Interviewer: What chemical problem does this site pose for an antibody?

Designer: The target is a KTSC domain-containing protein from Thermodesulfobacteriota, and the site is mostly a greasy strand surface with an acidic loop at one edge. A binder has to cover the nonpolar part with well-fitted side chains while still satisfying the charged and polar groups around it. Everything here, structures and outcomes alike, is computed from a model's interface score, not measured, so whether any of these antibodies really binds is unknown.

Interviewer: Here are the sequences we start from, with residues numbered straight along each chain.
Target: MRKYANFHGNSGVSEFLPAEDSITVQFKDDDKLYVYSYAITGKQHVDLMKSFAAAGRGLSTYIAKNKSMLKFSIEF
Starting antibody, heavy-chain and light-chain: VH: EVQLVQSGAEVKKPGESLKISCKGSGYTSTFYSDGWVRQMPGKGLEWMGIIFAKIGYLRYSPSFQGQVTISADKSISTAYLQWSSLKASDTAMYYCARLIRREGEPPKEIWGQGTMVTVSS VL: DIQMTQSPSTLSASVGDRVTITCRASQSISNSLAWYQQRPGKAPKLLIYKASSLYSGVPSRFSGSGSGTEFTLTISSLQPDDFATYYCQHNGFSSLPWTFGQGTKVEIK

Folding the sequences together gives this model.
């Protein structure tokens, strides 16, 4: 996982992990990992999220604006 | 039927390398992670680390970081635990545990049968 | 790192007894706690996840409860198969590394 720079200081995203066909996101005070993948979420969503994550801004807003996109949550 | 089968027992000498495996079968196209747990003779359970190979997620317990390597081969549904130089204190039972996720189904947790590793002079 | 402390370390009981095992976390772990059973020479089995959720196939005499830092496993009427060692584990992704409690051995009285 990589720390999300959070340049605006108000994002709920704490860390992210890009992979070949996915991005995994961890939110502050949340014990789950959220996986957004090409197969489930769609390539366009995933690629945009990777860009926002790397930039350190816009990721949380994008997720909130697109709440209907499908994902896995990983928890025990 | 879903199974998680570990490689057979090992008897080794200090300084030797070893790679043990944990292979899943009985399911297709599933999302899963593999955890490794050590149990020294007569002792409790110790969490060693976890790998979610599909997403590139890998974490070690600080006690095991740099002491072992956790890896996987997704194409054969197999996770590995590896030592480059075994010590007598590595003598233990090693379990793998797999959390299997499939969309629309409750999570399933499967344990391997364990691999006994004995390291002695 | 979060420490998990179980009590008692050993418990003697008879078939039919109500058994309670406690697990205390050094920091709040929300409900990210699992209970495991292990018989000698066997792999651990998951009993309870998310502090109070019964895992599929586990008998209803097992129950879990707890909040924040204190958790309990209860066996309402001990059966012969329940003589084993029990472990708690915290397992939230925000609280790595995960750790097990030291275990509670339930022995026949």

Interviewer: How does the starting antibody sit on the target?

Designer: In the heavy-chain, F31 packs against target V35 and I74, I55 against T24 and V35, Y57 against M1, L17 and L33, R59 against M1, and L99 against F76. K54 forms a salt bridge with target D21. In the light-chain, Y49 and K50 lean on F76, F93 covers L33, E75 and F76, and S32 and S94 hydrogen-bond to D31. This is the first current lead.

Interviewer: Trial 1 makes three swaps: heavy-chain S to G at position 33 and R to H at position 101, plus light-chain F to A at position 93. What do the old residues do?

Designer: S33 only grazes target F76, and R101 grazes I74 and E75. F93 does much more: besides its packing, its backbone hydrogen-bonds to Q26 and D31. The triple variant is expected to be a much weaker binder, so the starting design stays the current lead. The model finds no reliable placement for the new side chains. A likely contributor is A93, which is too small to replace the ring's nonpolar surface, though the three swaps can't be separated.

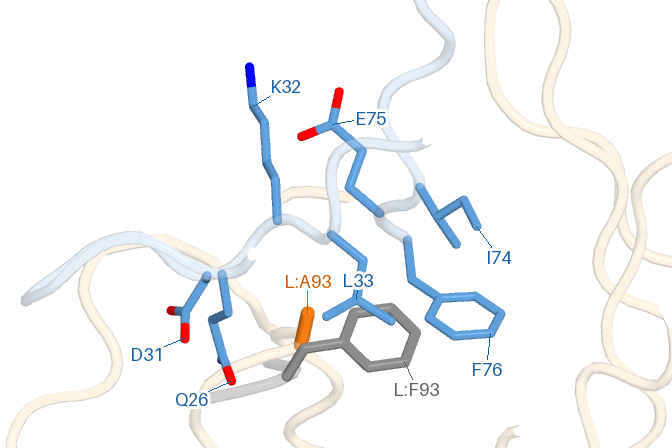
Light-chain F to A at position 93, laid onto the earlier design's pose, with the old side chain gray, the new one orange and target Q26, D31, K32, L33, I74, E75 and F76 blue. The close-ups each come from a single predicted structure, whose polar contacts are dashed; only those that persist from model to model count as bonds in the text.

Interviewer: Trial 2 stays in the heavy-chain: Y to R at position 57, L to N at position 99 and E to Y at position 103.

Designer: Y57 lies on target M1, L17 and L33, L99 packs on F76, and E103 brushes F72. Predicted binding is far weaker, and the current lead is unchanged. No trustworthy contacts emerge for the variant. R57 would put a positive charge among nonpolar side chains, which probably hurts, but N99 and Y103 may share the blame.

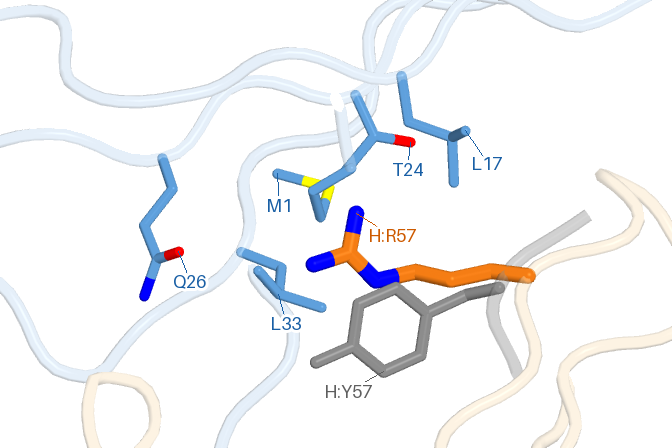
Heavy-chain Y to R at position 57, laid onto the earlier design's pose, with target M1, L17, T24, Q26 and L33.

Interviewer: Trial 3 combines heavy-chain F to H at position 52, R to G at position 59 and, again, L to N at position 99.

Designer: F52 has no lasting contact with the target, R59 packs on M1, and L99 packs on F76. By the score, the variant is inferior by a wide margin, so the start remains the lead. Its docking is too uncertain to read new contacts. G59 has no side chain to cover M1 and N99 is polar beside F76, so lost nonpolar contact is a reasonable inference for the set.

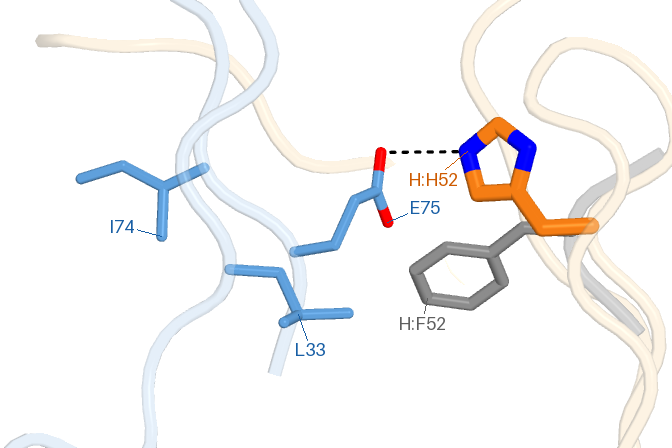
Heavy-chain F to H at position 52, with target L33, I74 and E75.

Interviewer: Trial 4 is a single swap, heavy-chain Y to D at position 57.

Designer: That tests the tyrosine over target M1, L17 and L33 by itself. The swap is predicted to diminish binding severely, and the current lead holds. The model no longer places the antibody with confidence. D57 is small and negatively charged, a poor match for three nonpolar neighbours, and here no other swap confuses the picture.

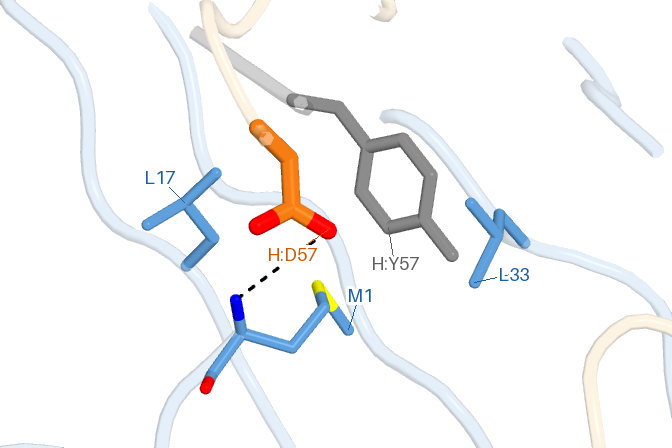
Heavy-chain Y to D at position 57, with target M1, L17 and L33.

Interviewer: Trial 5 is also single: heavy-chain F to L at position 52, still on the starting design.

Designer: F52 makes no steady contact with the target. With leucine there, the antibody is predicted to bind more tightly, a plain gain, and it becomes the current lead. L52 now packs on target F76, and heavy-chain S33 does too. The smaller, flexible nonpolar side chain may simply fit this spot better than the ring.

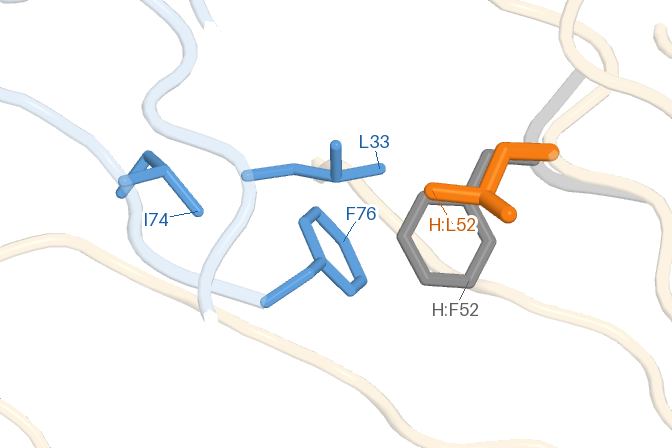
Heavy-chain F to L at position 52, with target L33, I74 and F76.

Interviewer: Trial 6 takes that lead and makes heavy-chain Y to F at position 57. Only a hydroxyl goes.

Designer: Y57 still covers target M1, L17 and L33. Even so, this is expected to be a much weaker binder, and the L52 design stays in front. F57 keeps all three contacts, and L99 gains packing on F76, but F31 loses I74 and F76, and S33 loses F76. The hydroxyl evidently matters to the prediction, yet the listed contacts don't show why.

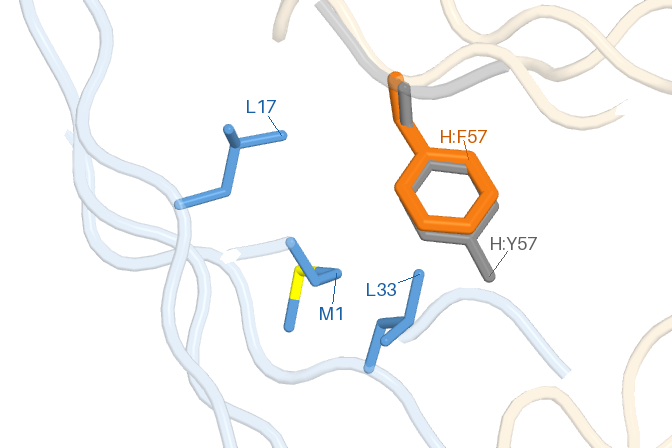
Heavy-chain Y to F at position 57, with target M1, L17 and L33.

Interviewer: Trial 7 puts together heavy-chain R to Q at position 101, heavy-chain E to Y at position 103 and light-chain F to R at position 93.

Designer: In the current lead, R101 packs on target I74 and F76, and its side chain hydrogen-bonds to the backbone of E75. E103 packs on I40. F93 covers L33 and F76 while its backbone bonds to Q26 and D31. Predicted binding is far weaker, so nothing carries forward. The variant's contacts can't be read with confidence. R93 brings charge to a nonpolar contact, a plausible cost, but the trial doesn't isolate it.

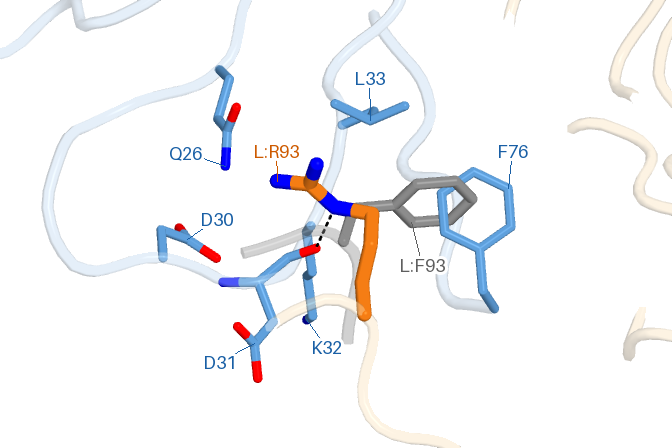
Light-chain F to R at position 93, with target Q26, D30, D31, K32, L33 and F76.

Interviewer: Trial 8 tries heavy-chain R to K at position 101 and E to P at position 103, with light-chain L to P at position 96.

Designer: R101 and E103 have the roles just described, and L96 has no steady target contact. The result is inferior by the score, and by a lot; the current lead stands. No dependable pose comes back. K101 keeps the positive charge, so loss of charge at 101 can't be the explanation. Beyond that, the three swaps are tangled together.

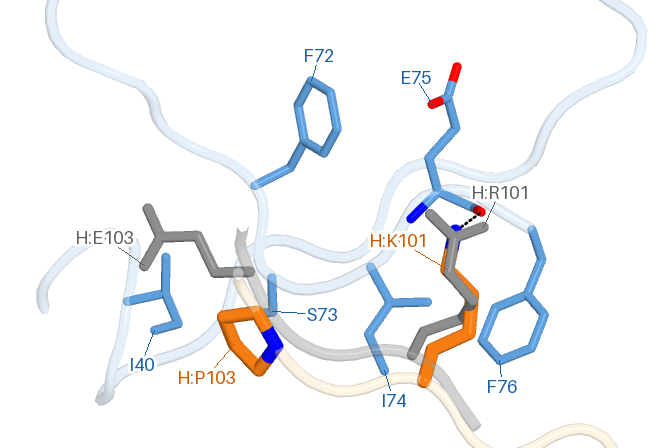
Heavy-chain R to K at position 101 and E to P at position 103, with target I40, F72, S73, I74, E75 and F76.

Interviewer: Trial 9 repeats E to P at heavy-chain position 103 and adds heavy-chain K to S at position 54 and light-chain S to Y at position 32.

Designer: E103 packs on target I40. K54 now only skims A19 and D21, its earlier salt bridge gone. S32 packs on D31 and hydrogen-bonds to it. The trio is predicted to bind much more weakly, leaving the lead as it was. Again the model can't settle the complex. Y32 is far bulkier than the serine it replaces beside D31, which may disturb that edge, but P103 and S54 are equally open suspects.

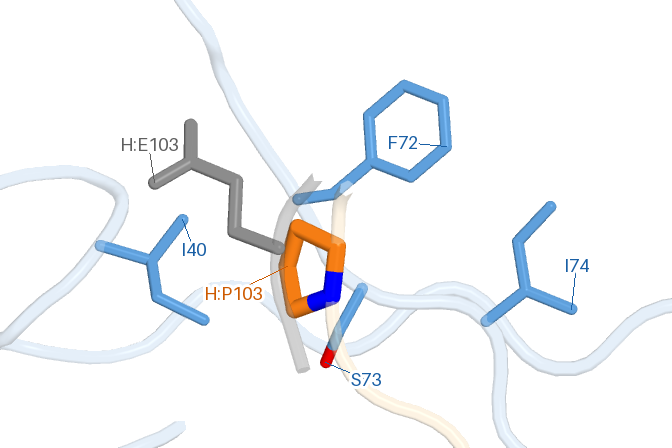
Heavy-chain E to P at position 103, with target I40, F72, S73 and I74.

Interviewer: Trial 10 changes heavy-chain L to Y at position 52 and I to F at position 55, and light-chain G to D at position 92.

Designer: L52 packs on target F76, I55 sits on T24 and V35, and G92 lightly meets D31. These swaps are predicted to diminish binding greatly, so L52 and I55 stay. The new contacts are unresolved. D92 would place a negative charge near another one, D31, and that repulsion is a fair guess at part of the loss. The two larger rings could also contribute.

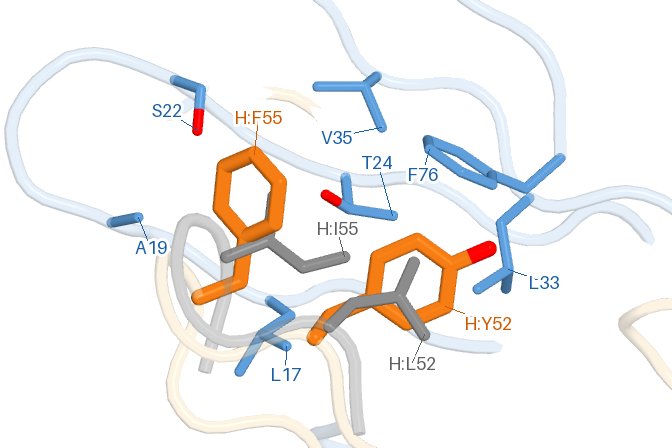
Heavy-chain I to F at position 55 and L to Y at position 52, laid onto the earlier design's pose, with target L17, A19, S22, T24, L33, V35 and F76.

Interviewer: Trial 11 has heavy-chain F to I at position 31 and L to Y at position 99, plus light-chain F to Y at position 93.

Designer: F31 now packs broadly, on target V35, S37, I74 and F76. L99 barely reaches F76, and F93 has its usual packing and backbone bonds. Predicted binding is much weaker, and the lead is kept. I31 merely grazes S73 and E75, and Y99 finds no steady contact. Y93 still packs on L33 and F76, adds E75 and keeps its backbone bond to D31, but loses the one to Q26. The shrunken nonpolar contact at 31 is the likeliest visible cause, though not an isolated one.

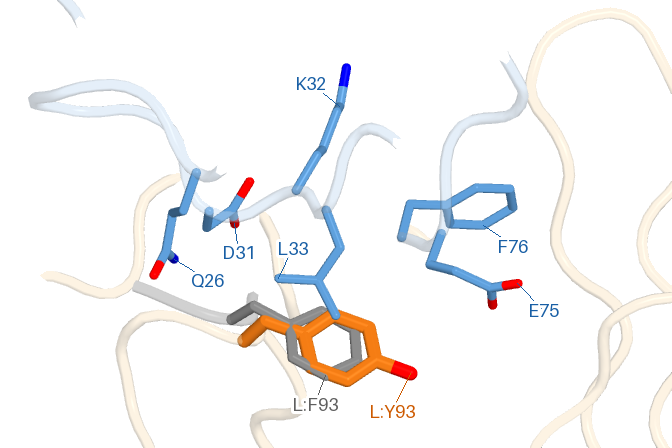
Light-chain F to Y at position 93, with target Q26, D31, K32, L33, E75 and F76.

Interviewer: Trial 12 returns to heavy-chain Y to F at position 57, now with light-chain I to T at position 29 and G to D at position 92.

Designer: Y57 covers target M1, L17 and L33, while I29 and G92 each touch D31 only faintly. The combination is expected to be a far weaker binder, and the current lead doesn't move. Its interface is not predicted reliably. Y57F alone already gives a large loss, so this result agrees with it but says little about T29 or D92.

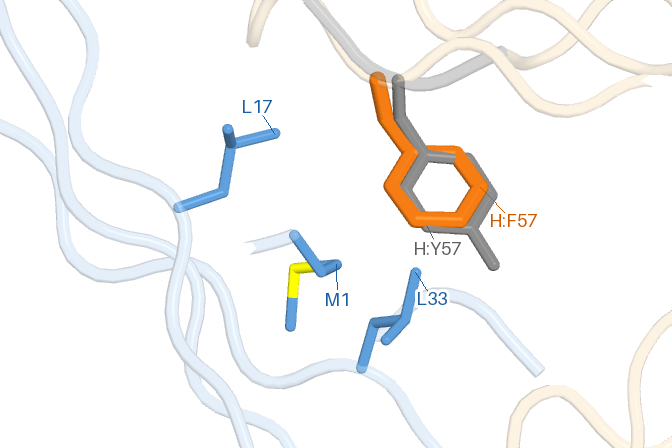
Heavy-chain Y to F at position 57, with target M1, L17 and L33.

Interviewer: Trial 13 is heavy-chain L to F at position 99, alone.

Designer: L99 has just a marginal contact with target F76. One might hope a ring would reach further, but the variant is predicted to bind much more weakly, and leucine remains in the lead. F99 makes no steady contact, S33 loses F76, and E103 loses I40. The bulkier side chain probably disturbs its neighbours.

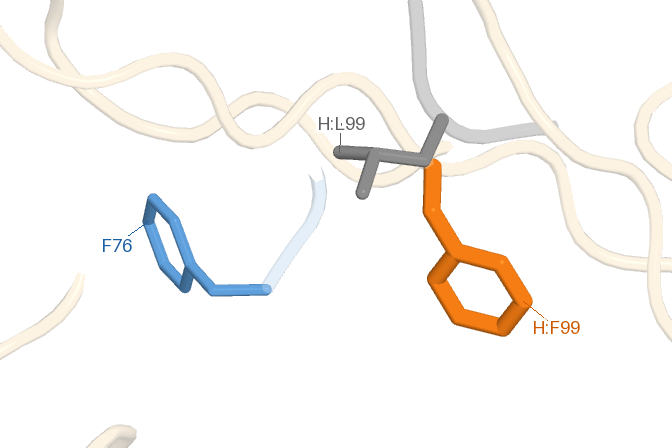
Heavy-chain L to F at position 99, with target F76.

Interviewer: Trial 14 goes the other way at that position, heavy-chain L to G at 99, with light-chain F to Y at position 93 and S to K at position 95.

Designer: L99 offers little contact to lose, S95 has none, and F93 is the busy one, on target L33 and F76 with backbone bonds to Q26 and D31. By the score this trio is superior, a plain improvement, and all three swaps enter the current lead. Y93 keeps every contact F93 had, G99 still just touches F76, and K95 stays clear of the target. The contacts hardly change, so they don't explain the gain or say which swap earns it.

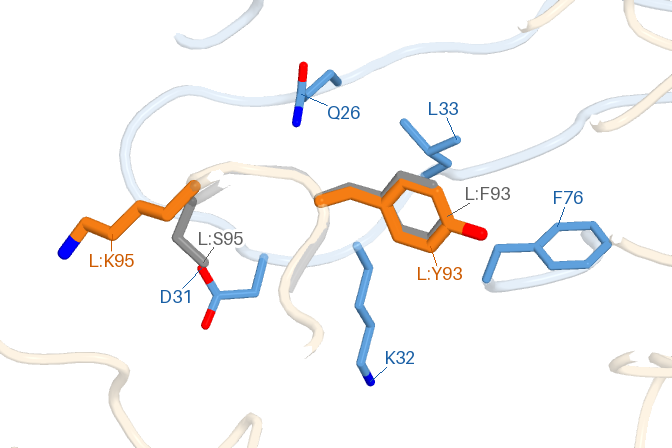
Light-chain F to Y at position 93 and S to K at position 95, with target Q26, D31, K32, L33 and F76.

Interviewer: Trial 15 builds on that with three heavy-chain swaps: F to Y at position 31, K to N at position 54 and E to F at position 103.

Designer: F31 packs on target V35, S37, I74 and F76, K54 skims A19 and D21, and E103 lies on I40 and F72. Together the swaps are predicted to boost binding, again plainly, and the new current lead carries all three. Y31 and F103 keep the contacts of the residues they replace, while N54 has no steady one. At 103, an uncharged ring suits nonpolar I40 and F72 better than an acid does, a likely but unisolated reason.

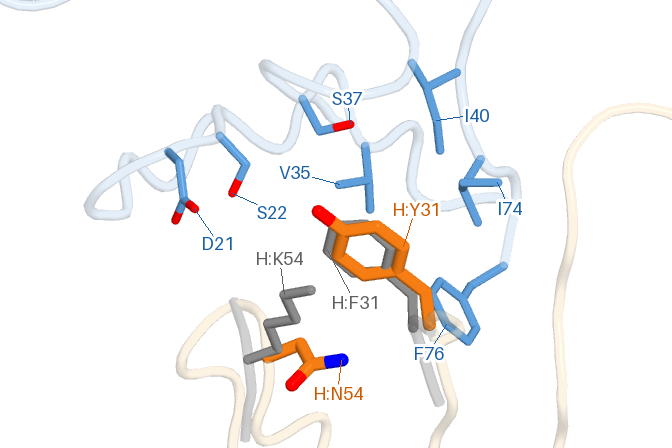
Heavy-chain F to Y at position 31 and K to N at position 54, with target D21, S22, V35, S37, I40, I74 and F76.

Interviewer: Trial 16 swaps heavy-chain R to V at position 101 and F to I at position 103, and light-chain Y to W at position 93.

Designer: R101 packs on target I74, E75 and F76 and bonds to the E75 backbone. F103 covers I40 and F72, and Y93 holds L33 and F76. The variant is expected to be a much weaker binder, so the lead is untouched. V101 packs only on F72 and can't make the arginine's hydrogen bond, a probable cost. I103 keeps both its contacts. W93 gains K32, I74 and a bond to the I74 backbone, but loses F76 and the backbone bond to Q26.

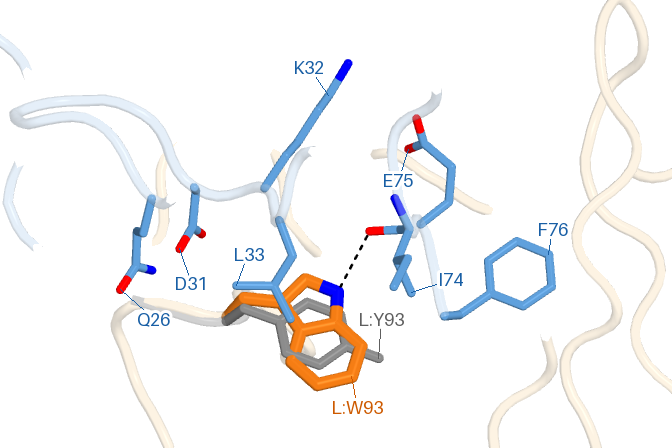
Light-chain Y to W at position 93, with target Q26, D31, K32, L33, I74, E75 and F76.

Interviewer: Trial 17 is all heavy-chain: Y to T at position 31, Y to F at position 32 and F to W at position 103.

Designer: Y31 spans target V35, S37, I74 and F76, Y32 barely meets F76, and F103 packs on I40 and F72. Predicted binding is far weaker, and the current lead survives. T31 only brushes S73, F32 has no steady contact, and W103 keeps I40 but trades F72 for K71. Losing the large aromatic at 31 is a likely factor, with the other swaps still in play.

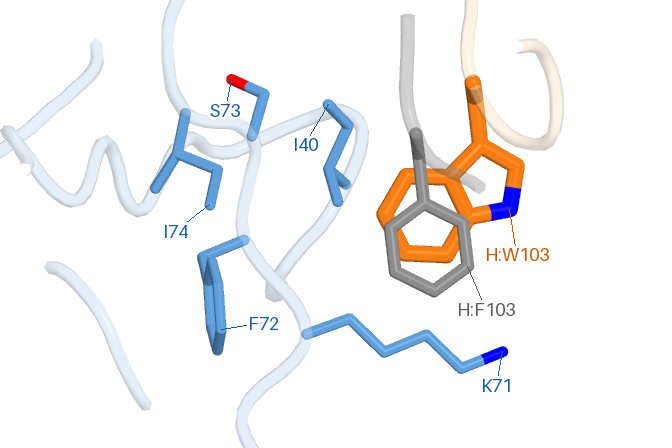
Heavy-chain F to W at position 103, with target I40, K71, F72, S73 and I74.

Interviewer: Trial 18 is heavy-chain Y to N at position 57, by itself.

Designer: In this lead Y57 packs on target L17 and L33. Asparagine there is predicted to diminish binding sharply, and the lead keeps its tyrosine. The variant has no pose worth interpreting. N57 is smaller and more polar, so it probably covers those leucines poorly.

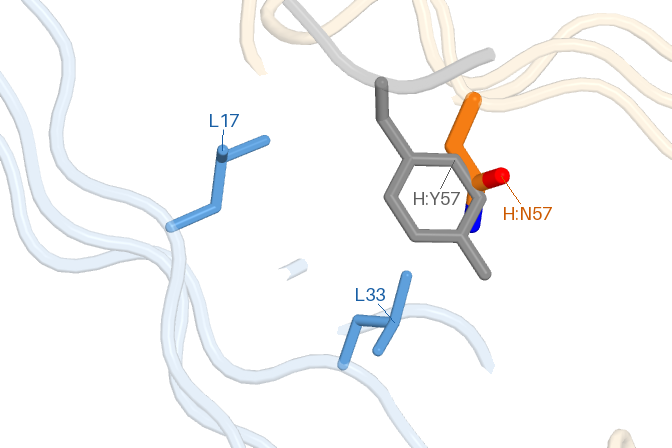
Heavy-chain Y to N at position 57, with target L17 and L33.

Interviewer: Which design is best overall?

Designer: The one from trial 15, predicted to be a far stronger binder than the start. It carries heavy-chain Y31, L52, N54, G99 and F103, and light-chain Y93 and K95.
Best design, heavy-chain and light-chain: VH: EVQLVQSGAEVKKPGESLKISCKGSGYTSTYYSDGWVRQMPGKGLEWMGIILANIGYLRYSPSFQGQVTISADKSISTAYLQWSSLKASDTAMYYCARGIRRFGEPPKEIWGQGTMVTVSS VL: DIQMTQSPSTLSASVGDRVTITCRASQSISNSLAWYQQRPGKAPKLLIYKASSLYSGVPSRFSGSGSGTEFTLTISSLQPDDFATYYCQHNGYSKLPWTFGQGTKVEIK

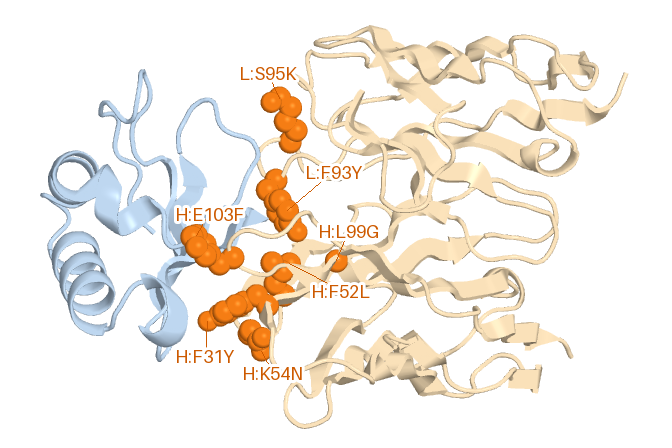
The whole final complex, with the target pale blue, the antibody pale orange and the side chains that differ from the start shown as orange spheres.

Interviewer: So what does this target want from a binder?

Designer: The predictions favor keeping tyrosine at heavy-chain 57, over target L17 and L33. This is the firmest lesson: D, F and N each fail alone, and F fails even with its packing intact, so both the ring and the hydroxyl seem to count.

At heavy-chain 52, leucine on F76 is favored over the original phenylalanine, the one gain that a single swap isolates. Heavy-chain 31 appears to want a large aromatic across V35, S37, I74 and F76; I and T lose that coverage, though always in company. I55, on T24 and V35, is best left alone, as its only replacement, F, falls in a mixed trial.

At heavy-chain 101, arginine packs on I74, E75 and F76 and bonds to the E75 backbone. H, Q, K and V all sit in losing sets, so keeping it is prudent rather than proven. At 103, phenylalanine over I40 and F72 belongs to the best design, while Y, P, I and W appear only in losing combinations. At 99, avoid a bulky ring: F fails alone, whereas G is tolerated in a winning set.

In the light-chain, position 93 favors an aromatic that covers L33 and F76 while its backbone holds Q26 and D31. Tyrosine does this in the best design, but it also appears in a losing set, so it guarantees nothing. Small A, charged R and larger W all fare badly in combination. S32 and S94 should keep their hydrogen bonds to D31, and added negative charge beside it looks unwise. The salt bridge from heavy-chain K54 to D21 seems dispensable, since the best design has N there.